Target, a DUF1344 domain-containing protein from Alphaproteobacteria: MKKLLATLAATGFLALSAQAAEVEGTVQSVDPAARMIVMEDGTAYTADGAVDLESLTVGSSVTLTVDDASGTVTAVDTGM

Starting antibody Fv, with heavy (HC) and light (LC) chains each numbered sequentially: VH: QVQLVQSGAEVKKPGSSVKVSCKASGGSSSIYITSWVRQAPGQGLEWMGRIFWYFGITNYAQKFQGRVTITADKSTSTAYMELSSLRSEDTAVYYCARYEPFYGARVVAILYWGQGTLVTVSS VL: DIQMTQSPSSVSASVGDRVTITCRASQGIKKKLAWYQQTPGKAPKLLIYAADNLQSGVPSRFSGSGSGTDFTLTISSLQPEDFATYYCQQTSGRVHTFGPGTKVDIK

Computed backbone of the complex, before any changes:
Amino acid sequence: MKKLLATLAATGFLALSAQAAEVEGTVQSVDPAARMIVMEDGTAYTADGAVDLESLTVGSSVTLTVDDASGTVTAVDTGM
Amino acid sequence: QVQLVQSGAEVKKPGSSVKVSCKASGGSSSIYITSWVRQAPGQGLEWMGRIFWYFGITNYAQKFQGRVTITADKSTSTAYMELSSLRSEDTAVYYCARYEPFYGARVVAILYWGQGTLVTVSS
Amino acid sequence: DIQMTQSPSSVSASVGDRVTITCRASQGIKKKLAWYQQTPGKAPKLLIYAADNLQSGVPSRFSGSGSGTDFTLTISSLQPEDFATYYCQQTSGRVHTFGPGTKVDIK
């Protein structure tokens, strides 16, 4: 994991912020057209195009992988 | 900047209902949360419920489930709270409150409050 | 619903004193805790969000700490305008419970 920062030259970019953060919570609502996930705590996120929002169930416990620089969800883990 | 302006004070009889309005100005009607919080004379803040404007989804504190209804009208930027079967212990100031997201901290918190609406329930 | 408690219920203090207020949640809420100040006759005002983040425009004498179930608001040097009631609020789930409040009175 320390080696990810040591490979910045290989990617040709500097990291814009800390690596992706994980956010745990329960899904309140999803709008696949707007690519929006709203969590029960009231927080909201936009998901990138690779994330399958149509399979995401309201009320499910999830872990979101959030890109700190953009605030965009890049992965959703339901534990199933 | 968001401003929240509530309807005026009301005097109600036990067993009746009250509906308080909260008009928002200076903000967007996109995704955000409005909550209702009451405060009885000399008492603390009591969270009643919330509405997500985008989805129209509501959640209520267990104490008020079945007596409170929170709605929103996007066309007028106005939220409403209706409390039924009023009792004397429902005498309180009722605040509308708007949450704002704090993206870096991954939370929401109340940043804007209405001026409060006094509802008095007496015979 | 998550229950919130606060201690003390009230405190008498002098200008310049350090005041510490605690808040406890009935279950873990991570850092999803806000602090509010209310003066009589006015709506509450946000002081701290996410347990330890100072809201814009709030004096640096206010600070917050804690995670999980136990949280603290500290006023490092009490000023005349700080005599008020302080509330914590958890925002972890769909119901956002307030604590009962701590009144800070002039000694």

All structures and binding effects here were computed, not measured.

## Design 1

HC R50->K, HC V107->A and LC T91->E came first. HC R50 had hydrogen-bonded to target Q28 and the E40 backbone, while HC V107 grazed target T43 and LC T91 grazed target D41.

The predicted effect on affinity was detrimental. No reliable binding pose emerged, though the added glutamate may have repelled target D41. The starting Fv remained the working design.

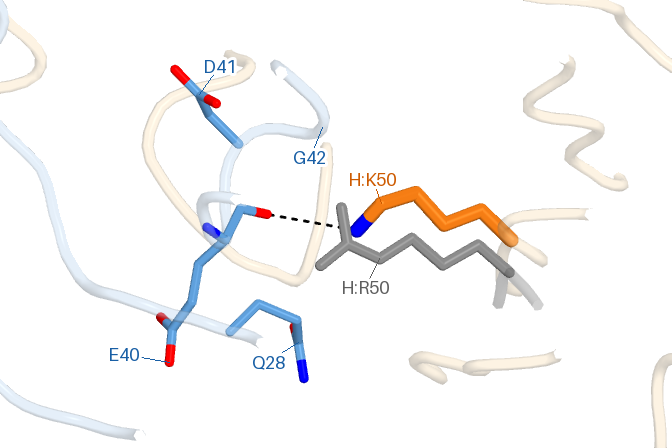
HC R50->K near target Q28, E40, D41 and G42, with the old side chain gray, the new one orange and target residues blue. Dashes in these pictures mark polar contacts in a single prediction; the discussion ignores those that don't recur across predictions.

## Design 2

HC R50->K was combined with HC R106->K and LC R94->S. HC R106 had lain against target V23, Y45 and V66 and formed a salt bridge with D68; LC R94 had bridged to target E40.

The substitutions reduced modelled affinity and were dropped. HC K50 lost target Q28, HC K106 lost target Y45, and LC S94 could form no salt bridge. Any of these losses could have contributed.

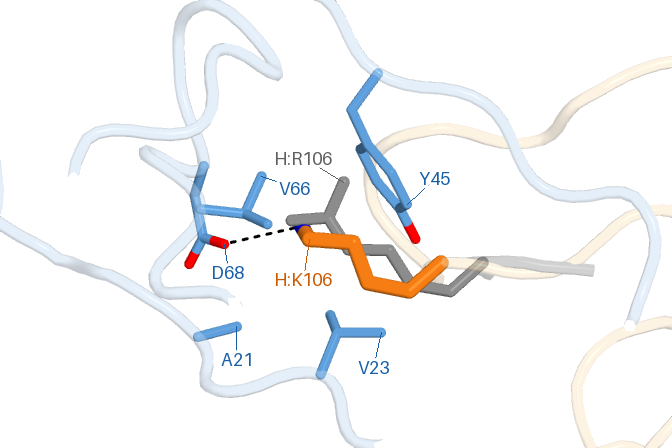
HC R106->K near target A21, V23, Y45, V66 and D68.

## Design 3

The mutations were HC F52->V, N59->Q and Y103->F. HC F52 had rested on target Q28, V38 and G42; the other two had brushed target Q28 and A44, respectively.

The set was expected to weaken binding and was not kept. The modelled complex was too uncertain to explain why.

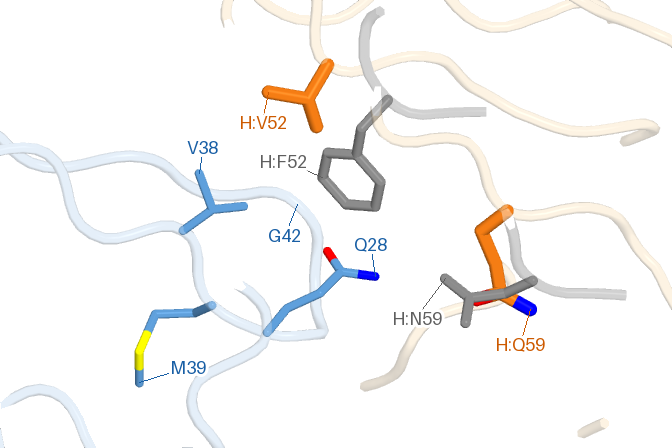
HC F52->V and N59->Q near target Q28, V38, M39 and G42.

## Design 4

HC P101->L, Y103->K and R106->F all fell in CDR-H3. HC P101 had made no stable contact, HC Y103 had skimmed target A44, and HC R106 had joined target V23, Y45, V66 and D68.

The computed effect on affinity was beneficial, and this became the working design. HC F106 gave up the salt bridge but covered target A21, V23, Y45 and V66. HC L101 reached target T43, while HC K103 had no steady partner. Added hydrophobic packing probably outweighed the lost charge pair, though no mutation was tested alone.

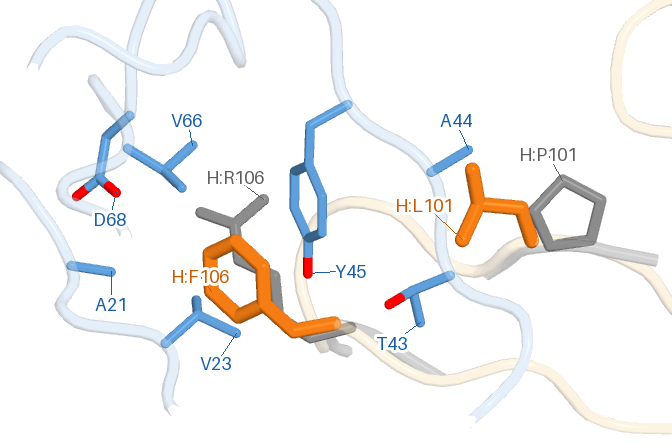
HC R106->F and P101->L near target A21, V23, T43, Y45, V66 and D68.

## Design 5

HC F52->I replaced the ring lying on target Q28, V38 and G42, and HC G104->K replaced a glycine without lasting contacts.

The pair enhanced predicted affinity and was carried into the working design. HC I52 touched target Q28 and V38 only lightly, HC K104 found no stable partner, and HC F55 lost a contact with target M36. The contacts did not explain the gain; longer-range attraction between lysine and this acidic target was one possibility.

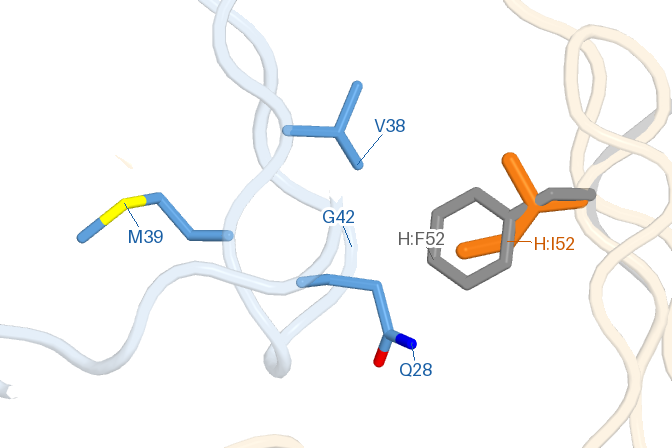
HC F52->I near target Q28, V38, M39 and G42.

## Design 6

HC I52->F, HC V108->M and LC K32->Q came next. HC I52 had grazed target Q28 and V38, HC V108 had sat against target G42 and T43, and LC K32 had formed a salt bridge with target D41.

These mutations were expected to weaken binding greatly and were discarded. The Fv could not be placed with confidence. Methionine may have crowded the target strand while glutamine removed a charge pair.

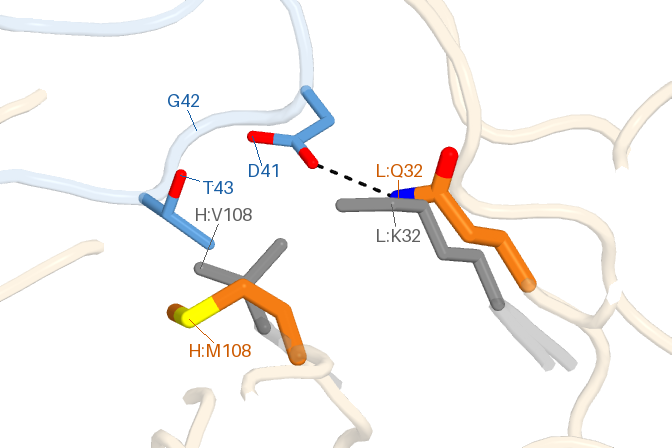
HC V108->M and LC K32->Q near target D41, G42 and T43.

## Design 7

HC I52->F and LC K32->Q were repeated with HC V108 intact, again altering the light contacts with target Q28 and V38 and the bridge to D41.

The predicted effect was detrimental, and the working design stood. HC F52 regained target Q28, V38 and G42, LC Q32 made only a hydrogen bond to target D41, and HC I31 lost target M36. Fuller ring packing apparently did not compensate. The milder setback than in design 6 suggested that HC M108 had done additional harm there.

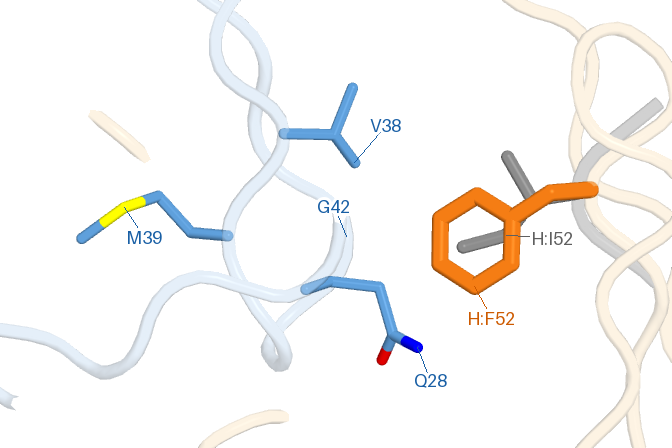
HC I52->F near target Q28, V38, M39 and G42.

## Design 8

HC R50->L was paired with LC G93->S. The arginine had hydrogen-bonded to target Q28 and the E40 backbone; the glycine had just reached target E40 and D41.

The substitutions sharply reduced computed affinity and were dropped. HC L50 held no steady contact, while LC S93 stayed marginal. The pose shifted, separating HC I31 from target M36 and A44 and breaking the HC Y54 hydrogen bond to target D31. The arginine's bonds, which leucine cannot make, probably helped orient the Fv.

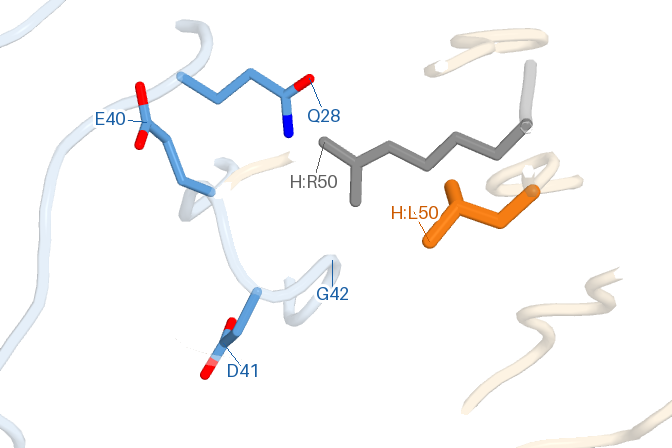
HC R50->L near target Q28, E40, D41 and G42.

## Design 9

HC V108->I enlarged the side chain against target G42 and T43, and LC T91->R changed one that skimmed target D41.

The pair was expected to weaken binding substantially and was not kept. LC R91 gained a salt bridge with target D41, but HC I108 lost target G42, HC Y54 lost target D31, and HC F55 lost target S29. The added bulk may have tilted CDR-H2 away.

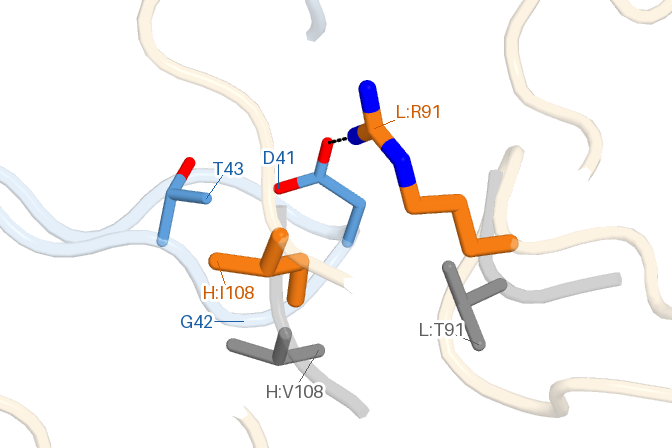
HC V108->I and LC T91->R near target D41, G42 and T43.

## Design 10

HC F55->L joined HC V108->M and LC K32->Q. The ring had covered target S29, V30, D31 and V38; the other two residues had engaged target D41 through T43.

The modelled effect was strongly detrimental, leaving the working design unchanged. HC L55 merely brushed target S29 and D31, HC M108 lost target G42, and LC Q32 traded the salt bridge for a hydrogen bond. Leucine probably lacked the ring's breadth, though both accompanying mutations had appeared in earlier setbacks.

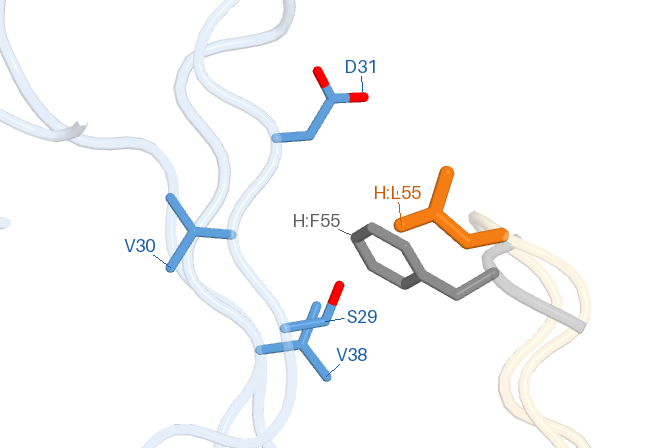
HC F55->L near target S29, V30, D31 and V38.

## Design 11

The mutations were HC Y54->H, HC V107->L and LC H96->F. HC Y54 had packed against target D31 and M36 and hydrogen-bonded to D31. HC V107 had grazed target T43, and LC H96 had hydrogen-bonded to the target D41 backbone.

The substitutions greatly reduced predicted affinity and were discarded. No dependable pose was found. Disturbing two hydrogen bonds at once was a plausible cause.

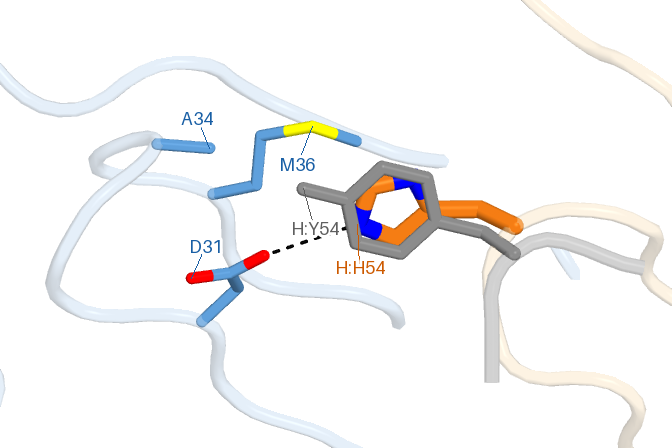
HC Y54->H near target D31, A34 and M36.

## Design 12

HC I52->H, LC T91->N and LC S92->L all altered glancing contacts, the first with target Q28 and V38 and the others with target D41.

They were expected to weaken binding severely, and none was kept. The pose was too uncertain to supply a reason, but even lightly touching positions appeared sensitive to change.

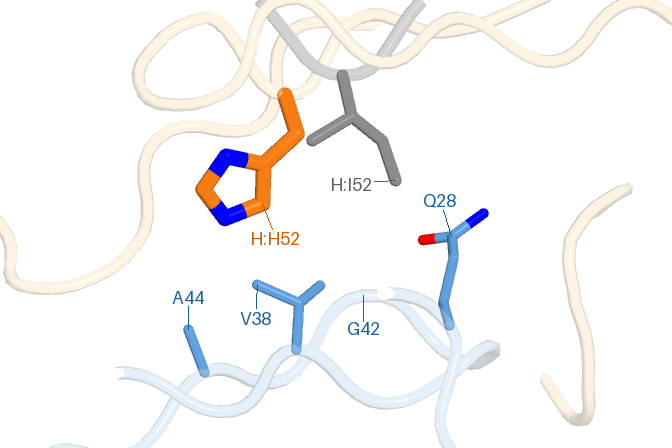
HC I52->H near target Q28, V38, G42 and A44.

## Design 13

HC L101->I and V108->P changed two residues on one target strand. The leucine had covered target T43 and A44, and the valine G42 and T43.

The computed effect was highly detrimental, and both were dropped. HC I101 kept only target T43, HC P108 exchanged target G42 for D41, and HC Y54 lost target D31. Altered branching and proline's rigid backbone may have reshaped CDR-H3.

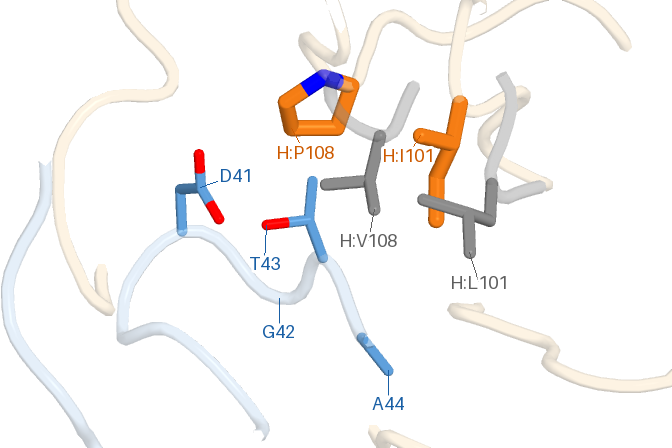
HC V108->P and L101->I near target D41, G42, T43 and A44.

## Design 14

HC Y54->K came with LC S92->H and H96->N. The tyrosine had engaged target D31 and M36, the serine had skimmed target D41, and the histidine had bonded to that residue's backbone.

The substitutions markedly reduced modelled affinity and were not adopted. HC K54 kept both packing partners and formed a salt bridge with target D31, LC H92 remained peripheral, and LC N96 lost steady contact. The new charge pair apparently could not offset losing the ring, the backbone bond, or both.

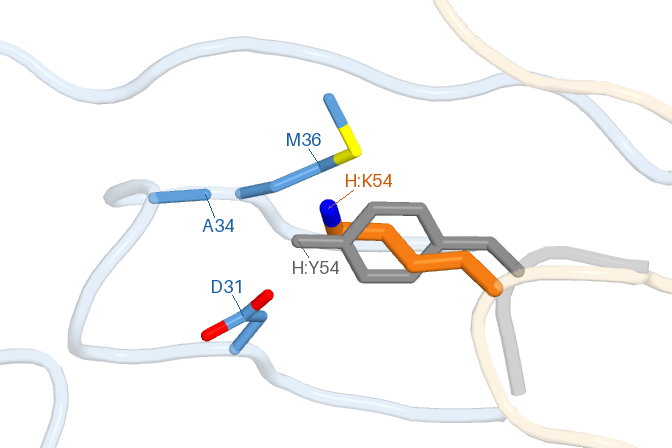
HC Y54->K near target D31, A34 and M36.

## Design 15

HC I33->L changed a residue lying on target G42, and HC Y54->F removed the hydroxyl from the tyrosine bonded to target D31.

The pair was expected to weaken binding greatly and was discarded. HC L33 still met target G42, and HC F54 covered target D31, A34 and M36 without the hydrogen bond. HC I31 lost target M36, and HC V108 lost target G42. The missing hydroxyl was a likely contributor, although leucine could also have disturbed nearby packing.

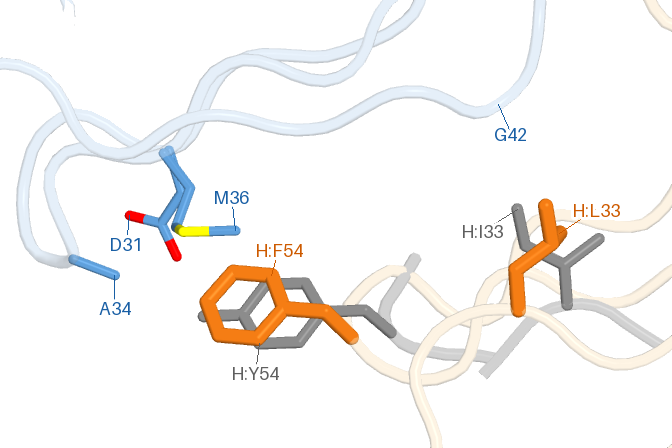
HC Y54->F and I33->L near target D31, A34, M36 and G42.

## The resulting Fv

Design 5 was best overall, carrying HC F52->I, P101->L, Y103->K, G104->K and R106->F. It was predicted to bind far better than the starting Fv, with moderate confidence in its interface.

Final sequence: VH: QVQLVQSGAEVKKPGSSVKVSCKASGGSSSIYITSWVRQAPGQGLEWMGRIIWYFGITNYAQKFQGRVTITADKSTSTAYMELSSLRSEDTAVYYCARYELFKKAFVVAILYWGQGTLVTVSS VL: DIQMTQSPSSVSASVGDRVTITCRASQGIKKKLAWYQQTPGKAPKLLIYAADNLQSGVPSRFSGSGSGTDFTLTISSLQPEDFATYYCQQTSGRVHTFGPGTKVDIK

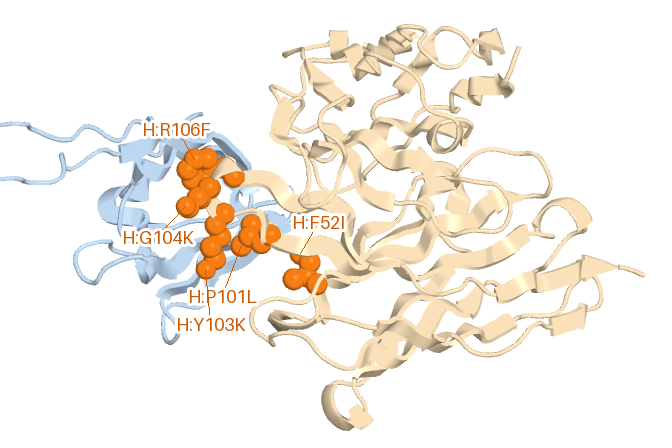
The final complex, with the target pale blue, the binder pale orange and mutated side chains as orange spheres.

## What the predictions favored

The predictions favored hydrophobic CDR-H3 side chains on the target's strands: aromatic HC F106 on target A21, V23, Y45 and V66, HC L101 on target T43 and A44, and compact HC V108 on target G42 and T43. Aliphatic HC I31 and I33 and the broad HC F55 ring extended that packing. The best design also had isoleucine at HC 52 and lysines at HC 103 and 104, whose roles remained unclear.

The favored polar contacts were HC R50 with target Q28 and the E40 backbone, HC Y54 with target D31, and LC H96 with the target D41 backbone. Basic LC K30, K32 and R94 faced target E24, D41 and E40, respectively.

Because mutations came in groups, individual preferences remained inferences. The predictions argued against replacing HC R50 or Y54, neutralizing LC K32, putting a larger residue or proline at HC 108, or adding a salt bridge at the expense of existing packing and hydrogen bonds.